# A nanobody against a Vagococcus DUF5067 protein

We start with a nanobody whose three binding loops, CDR1, CDR2 and CDR3, rest against a DUF5067 domain-containing protein from Vagococcus sp. All structures and outcomes here are model predictions, untested by experiment.

The target sequence: VVKDSESSYDSSKRVLKSPTFELTFLSAELKKDIDGNDSWYVYANIKNLSKESITPDSIWNAYLKFSDKEKSDEALYQQVLPKKDLDGSEYKTAIDNMSKEIKPNETMKVGVFYALPKDKSIFLSVINEDMTVFHTEELSIPFK

The starting nanobody: EVQLVESGGGLVQAGGSLRLSCVASGIIFRINIMAWYRQPPGNERDWVATILGDLTTYADSVKGRFTVSRDNAKNTLYLQMNSLEPEDTATYYCWDFSNRIWGQGTLVTVSS

Folding the sequences together gives this model.
């Protein structure tokens, strides 16, 4: 149940609930990219609670910020895998889903790669519909 | 390529109204979260309003006076601005959260 105009975040279940969607972080894992640089991958579920279709990347970019410092103005860059490395990989479906349509009441699994900061500190900031951060926490990666 | 083009700005007297349009072209995510921002002269860009599906949210300074809406058939985002005040003078930009792109802006000048 969603109240008008307010989102909430449950750290223990890793669930972001908004009036229009519910996003659950399912897992995150440490990886190496194709050049051997440290990266990490986060896998999530998004359920569309609205009466209109939504796209995962809009939700992701509007409500979530990952950074290497608790109070950083700069977000970590999402990594784009070259098509040749993405095709045939286990990540293809979830990454492709980021730009697809989630119809009303449907659910879609998505995934995003990020560069891993040198000191490996990662902070999640969760943003409300009024564009303010209402929750910040340091993430321990990996998790399931 | 996605492009956003704002229009509808101009000079208006305090108390007046304007409607801004933002037309999206290229690969279009008509279901994207979109927003209006404004940049007053000599200042930073400030958030004005966001639309996601049926949900609209507004900065306190414009609540009750501005209305964001969209026409998905025309790939157009609108901002209806009523009861304009000189403090609303700014270049207004639309923003697409999915593609992370801005429009070029449209200037609104509100004279006293």
């Amino acid at each position: 149940v969603v109240k008008d105009s307010e989102s909430s975040y449950d750290s223990s279940k890793r669930v972001l609930k908004s009036p229009t969607f519910e996003l659950t972080f399912l897992s995150a894992e440490l990886k190496k990219d194709i050049d051997g640089n440290d990266s990490w991958y986060v896998y999530a579920n998004i359920k569309n609670l609205s009466k209109e279709s939504i796209t995962p990347d809009s939700i992701w970019n509007a409500y979530l910020k990952f950074s290497d410092k608790e109070k950083s103005d700069e977000a970590l860059y999402q990594q784009v895998l070259p098509k040749k490395d993405l095709d045939g990989s286990e990540y293809k479906t979830a990454i492709d889903n980021m730009s697809k349509e989630i119809k009303p009441n449907e659910t879609m699994k998505v995934g995003v790669f990020y560069a891993l900061p040198k000191d490996k500190s990662i902070f999640l900031s969760v943003i409300n519909e009024d564009m303010t951060v209402f929750h910040t926490e340091e993430l321990s990666i990996p998790f399931k | 390529e996605v492009q956003l083009v704002e229009s509808g700005g101009g000079l208006v007297q305090a108390g007046g109204s304007l409607r801004l349009s933002c037309v999206a072209s290229g690969i279009i995510f008509r279901i994207n979260i979109m927003a209006w921002y404004r940049q007053p002269p000599g200042n930073e860009r400030d958030w004005v309003a966001t639309i996601l599906g049926d949900l609209t949210t507004y900065a306190d300074s414009v609540k009750g006076r501005f209305t964001v809406s969209r026409d998905n058939a025309k790939n157009t985002l609108y901002l209806q601005m009523n009861s304009l005040e000189p403090e609303d003078t700014a270049t207004y930009y639309c923003w697409d959260f999915s593609n992370r792109i801005w429009g070029q802006g449209t200037l609104v000048t509100v004279s006293s």

Numbering runs sequentially along each chain, without an antibody scheme. The site combines a helical stretch, target Asp57 to Tyr63, with surrounding loops. Binder Ile33 and Phe97 lie against the helix, CDR2 reaches target Thr20 and Glu129, and framework Trp47 covers target Asp130 and Met131.

Every substitution is in the binder, and each mutant is compared with the parent sequence, the best design so far.

## 1. Ile31→Gly

In CDR1, Ile31 touches target Ser53, Ile54 and Glu101. Removing its side chain is predicted to stabilize the complex greatly, and this mutant becomes the parent sequence. Gly31 hydrogen-bonds through its backbone to target Thr55, while binder Asp54 reaches target Lys51. Losing bulk probably lets the two backbones approach.

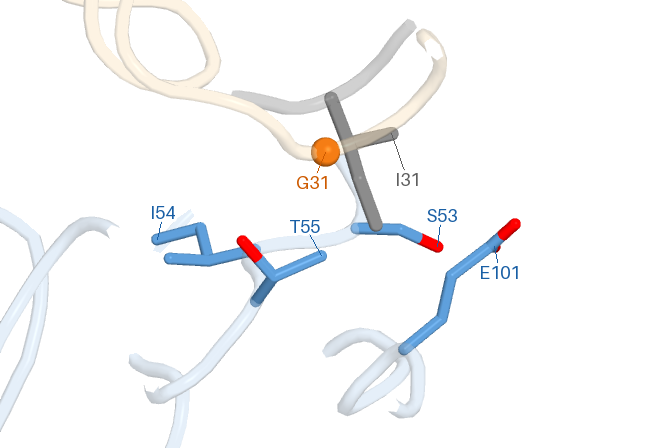
Ile31→Gly beside target Ser53, Ile54, Thr55 and Glu101, with the old side chain gray, the new residue orange and the target blue. The close-ups each come from a single predicted structure, whose polar contacts are dashed; the discussion ignores those that don't recur across predictions.

## 2. Phe97→His, Ser98→Asp

In CDR3, Phe97 contacts target Ala62 and Met131, and Ser98 hydrogen-bonds to target Thr55, Ser58 and Asn61. The pair of substitutions is predicted to impair binding severely, so we discard it. No reliable pose emerges. An aspartate near target Asp57 might be repelled, but that remains conjecture.

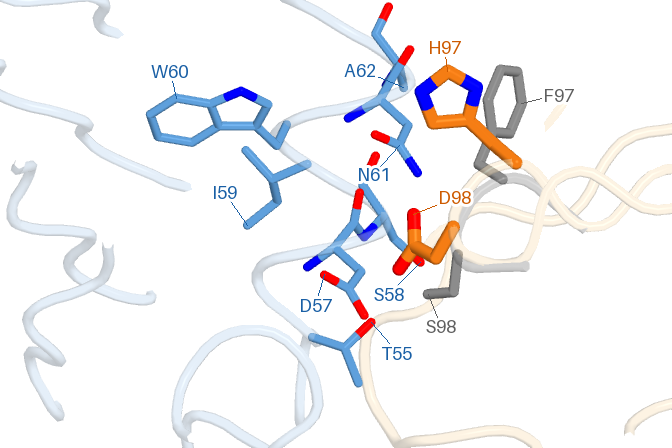
Phe97→His and Ser98→Asp, laid onto the parent's pose, near target Asp57, Ser58, Asn61 and Ala62.

## 3. Leu52→Met, Tyr58→Gly, Ser98→Tyr

Leu52 in CDR2 nestles against target Thr20, Ile54 and Tyr63. Binder Tyr58 has no lasting contact, and Ser98 bonds around the helix. We see strong predicted destabilization and keep the parent sequence. The nanobody docks differently, with Met52 reaching target Ile127 and Tyr98 reaching target Leu64 and Lys65. Perhaps the original pose cannot accommodate tyrosine there.

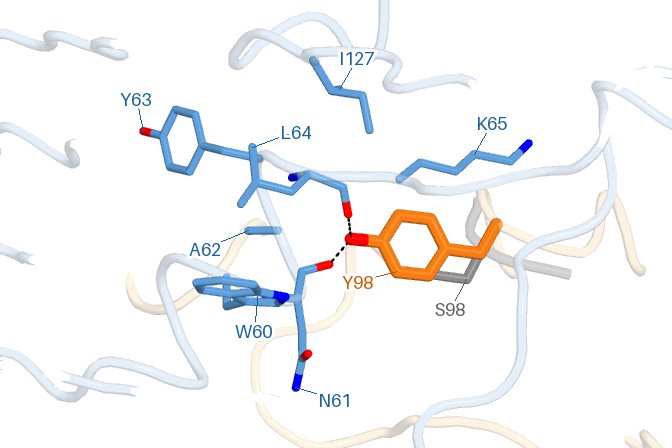
Ser98→Tyr, with the parent laid onto the new pose, near target Asn61, Leu64 and Lys65.

## 4. Gly31→Leu

Gly31 pairs its backbone with target Thr55. Leucine here is predicted to impair binding sharply and is dropped. It keeps the backbone pairing and touches target Ser53, Ile54 and Glu101, yet binder Asn32 loses its bond to Thr55, and binder Asp54 its bond to target Lys51. The added packing apparently costs the neighbours their hydrogen bonds.

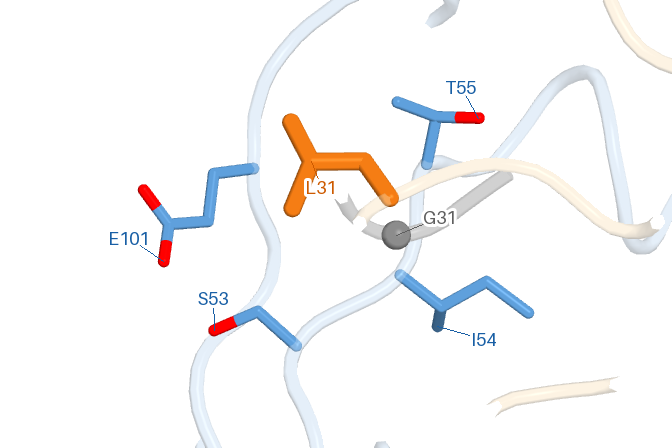
Gly31→Leu beside target Ser53, Ile54, Thr55 and Glu101.

## 5. Gly31→Ala, Tyr58→Asn, Ser98→Phe

Gly31 and Ser98 both bond to target Thr55, while Tyr58 makes no steady contact. The complex is predicted to be much less stable, so the parent sequence stays. With Ala31, the same neighbouring bonds vanish as with leucine, and Phe98 trades hydrogen bonds for contact with target Thr55 and Asp57. Either loss could matter.

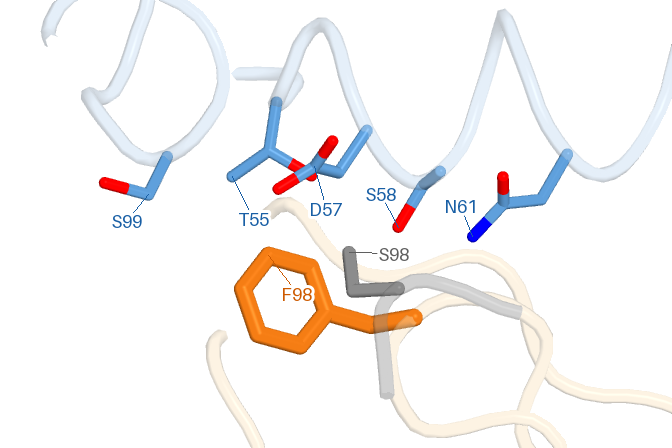
Ser98→Phe near target Thr55, Asp57, Ser58 and Asn61.

## 6. Leu55→His, Tyr58→Pro, Phe97→Gln

Binder Leu55 rests on target Pro19 and Thr20, Tyr58 is uninvolved, and Phe97 meets target Ala62 and Met131. Predicted binding falls steeply, and we leave these behind. His55 gains a hydrogen bond to target Glu6, but position 97 loses its backbone bond to target Asn61, and CDR1 loosens around target Thr55. Proline may also strain the binder's backbone.

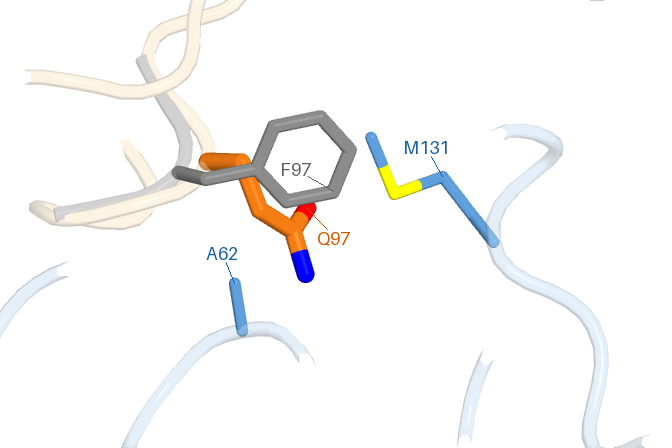
Phe97→Gln, with the parent laid onto the new pose, near target Ala62 and Met131.

## 7. Gly31→Pro, Arg100→Lys

Gly31 bonds to target Thr55, and Arg100 in CDR3 to target Asn61. Predicted stability is essentially unchanged, and the parent sequence stands. Both residues give up hydrogen bonds for simple contact, while binder Arg30 forms a salt bridge with target Asp57. That may compensate, so glycine is not indispensable in every setting.

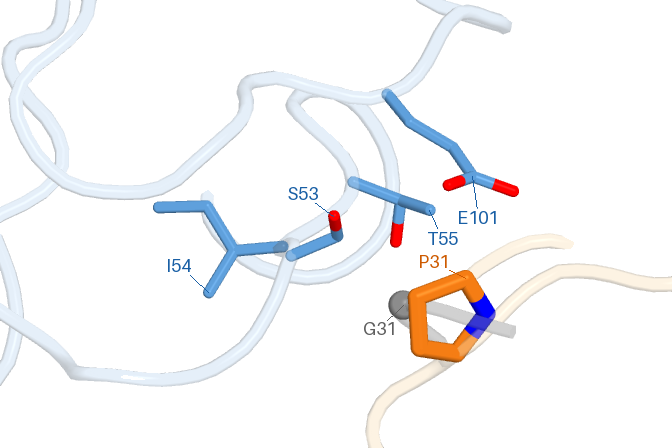
Gly31→Pro beside target Ser53, Ile54, Thr55 and Glu101.

## 8. Phe29→Ser, Arg30→Lys, Arg100→Leu

Phe29 in CDR1 has no persistent partner, Arg30 touches target Ser53 and Glu101, and Arg100 bonds to target Asn61. This mutant is predicted to improve binding, and all three substitutions carry forward. Ser29 hydrogen-bonds to Glu101, Lys30 only grazes the target, and Leu100 leans on Asn61. A hydroxyl suits a carboxylate, although we cannot separate the three contributions.

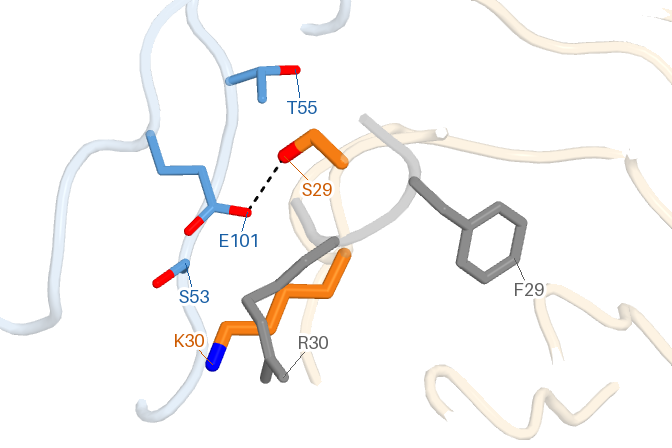
Arg30→Lys and Phe29→Ser near target Ser53, Thr55 and Glu101.

## 9. Leu52→Ile, Leu55→Tyr

Both CDR2 leucines touch target Thr20, and Leu52 also meets target Ile54. Together the substitutions are predicted to stabilize the complex, giving us a new parent sequence. Ile52 sits against target Thr20 and Tyr63. Tyr55 spans target Pro19, Thr20 and Glu129 and hydrogen-bonds to target Glu6, while binder Asp54 gains bonds to target Ser50. A ring with a polar tip plausibly suits this mixed surface.

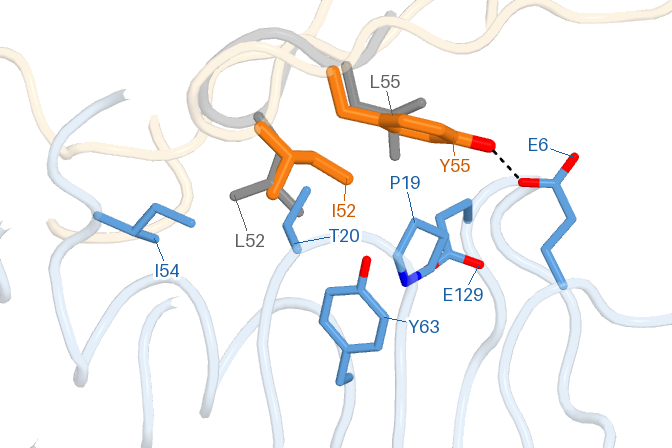
Leu55→Tyr and Leu52→Ile among target Glu6, Pro19, Thr20, Tyr63 and Glu129.

## 10. Lys30→Gly, Gly31→Asn, Ile52→Phe

Lys30 touches target Glu101, Gly31 pairs with target Thr55, and Ile52 meets target Thr20 and Tyr63. A large loss of stability is predicted, and we retain the parent sequence. Asn31 bonds to Glu101, but binder positions 31 and 32 both lose their bonds to Thr55. Phe52 reaches target Phe21 and Ile59, possibly crowding its neighbours.

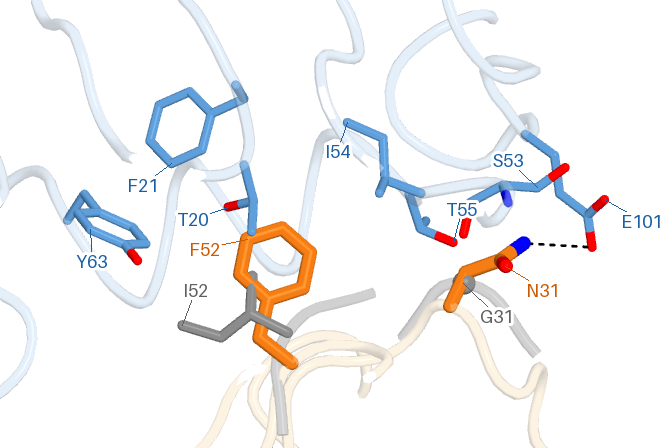
Ile52→Phe and Gly31→Asn near target Thr20, Phe21, Thr55 and Glu101.

## 11. Gly31→Pro, Tyr55→Val, Phe97→Tyr

Gly31 pairs with target Thr55, Tyr55 reaches target Glu6, and Phe97 lies on target Ser58 and Ala62. These are predicted to impair binding heavily and are set aside. Val55 touches only target Thr20, Pro31 cannot donate a backbone hydrogen bond, and Tyr97 keeps the old contacts. Proline was tolerated earlier, so suspicion leans toward the other two.

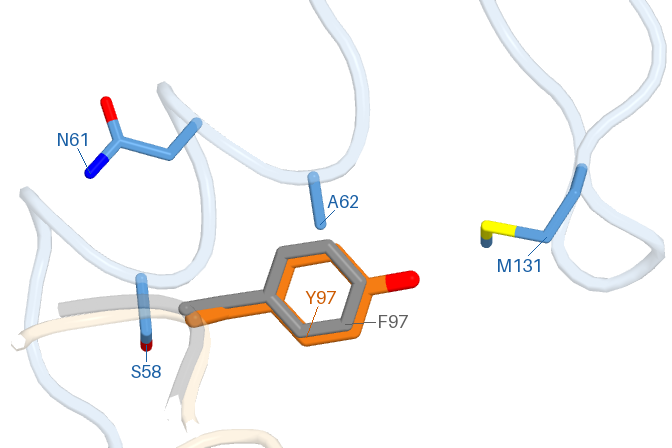
Phe97→Tyr near target Ser58, Asn61, Ala62 and Met131.

## 12. Ser29→Asn, Ser98→Pro

These serines hydrogen-bond to target Glu101 and Asp57, respectively. Replacing both is predicted to destabilize the complex considerably, so the serines stay. The new residues touch those carboxylates without bonding to them, and binder Asp54 lets go of target Ser50. Proximity seems a poor substitute for a well-placed hydroxyl.

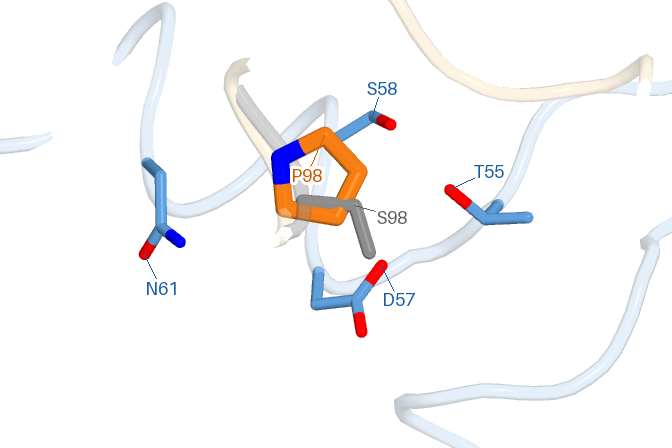
Ser98→Pro near target Thr55, Asp57, Ser58 and Asn61.

## 13. Gly31→Tyr, Asp54→Thr, Phe97→His

Gly31 pairs with target Thr55, Asp54 in CDR2 bonds to target Ser50 and Lys51, and Phe97 rests on the helix. Binding is predicted to suffer badly, and the parent sequence remains. The model settles on no trustworthy arrangement, so contacts cannot explain this, though both mutants carrying His97 behave this way.

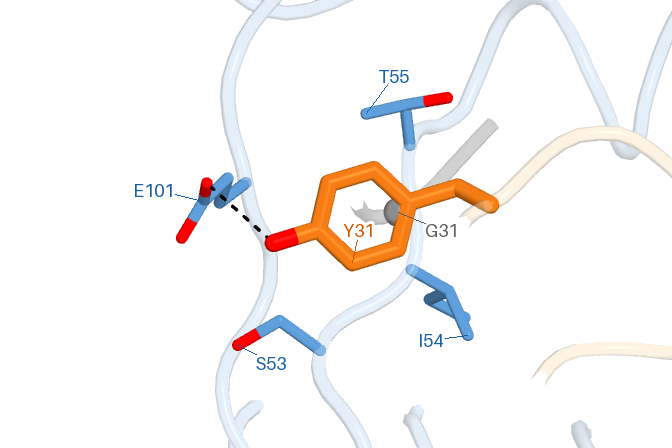
Gly31→Tyr beside target Ser53, Ile54, Thr55 and Glu101.

## 14. Ile52→Phe, Phe97→Tyr

Ile52 contacts target Thr20 and Tyr63, and Phe97 target Ser58 and Ala62. Enlarging both is predicted to destabilize the complex markedly, and neither is kept. Tyr97 preserves its contacts, while Phe52 shifts toward target Ile54 and Ile59. As in mutant 10, binder Ile33 loses touch with Ile54, suggesting competition for space.

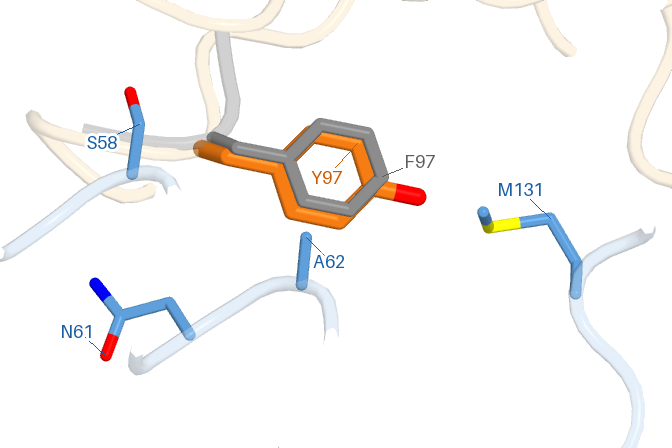
Phe97→Tyr near target Ser58, Asn61, Ala62 and Met131.

## 15. Ile33→Leu, Phe97→Leu

Ile33 in CDR1 fits against target Ile54, Ser58 and Ile59, and Phe97 covers Ser58 and target Ala62. The prediction is for much weaker binding, so we keep the parent sequence. Both leucines preserve backbone bonds but pack only against Ala62. Shape appears to matter beyond hydrophobicity.

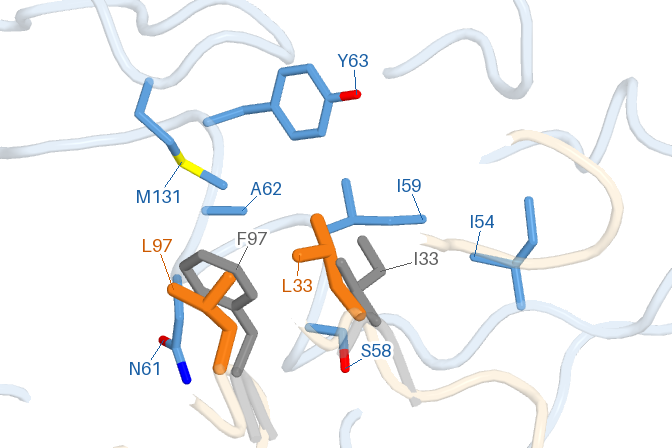
Phe97→Leu and Ile33→Leu near target Ile54, Ser58, Ile59 and Ala62.

## 16. Asp54→Gln, Phe97→Ser, Ser98→Arg

Asp54 holds target Ser50 and Lys51, Phe97 covers the helix, and Ser98 bonds to target Asp57. This combination is predicted to impair binding substantially and is not adopted. Gln54 turns to target Glu52, Ser97 exchanges packing for bonds to target Ser58, and Arg98 forms no salt bridge with Asp57. The new polar contacts apparently cannot repay the losses.

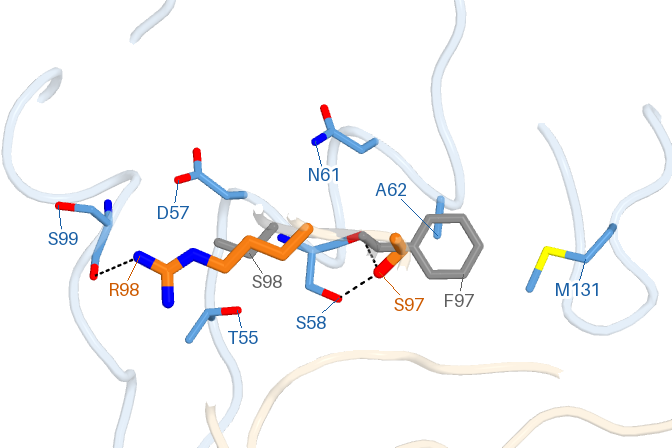
Phe97→Ser and Ser98→Arg near target Asp57, Ser58, Asn61 and Ala62.

## What the target wants

Mutant 9 is the best overall, predicted to bind far better than the start, with a confidently modelled interface. It carries Phe29→Ser, Arg30→Lys, Ile31→Gly, Leu52→Ile, Leu55→Tyr and Arg100→Leu.

Its sequence: EVQLVESGGGLVQAGGSLRLSCVASGIISKGNIMAWYRQPPGNERDWVATIIGDYTTYADSVKGRFTVSRDNAKNTLYLQMNSLEPEDTATYYCWDFSNLIWGQGTLVTVSS

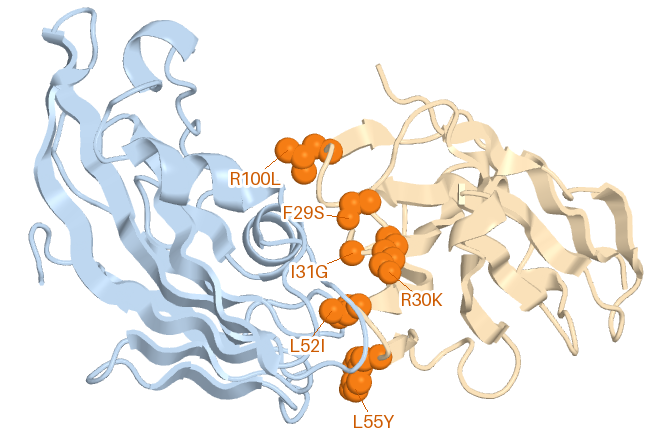
The final complex, with the target pale blue, the binder pale orange and the substituted side chains as orange spheres.

In CDR1, the predictions favor glycine at 31 and Asn32 bonding to target Thr55, a small hydroxyl at 29 for target Glu101, and isoleucine at 33 against the helix. In CDR2, they favor a compact aliphatic residue at 52, aspartate at 54 for target Ser50 and Lys51, and tyrosine at 55 reaching target Glu6. In CDR3, they favor phenylalanine at 97 over target Ala62 and serine at 98 for target Asp57. Framework Trp47 also contacts the target but was never varied.

The predictions argue against bulk at binder position 31, a ring at 52, and replacing Phe97 or Ser98. Only position 31 was varied alone, so the other preferences are inferences from combinations.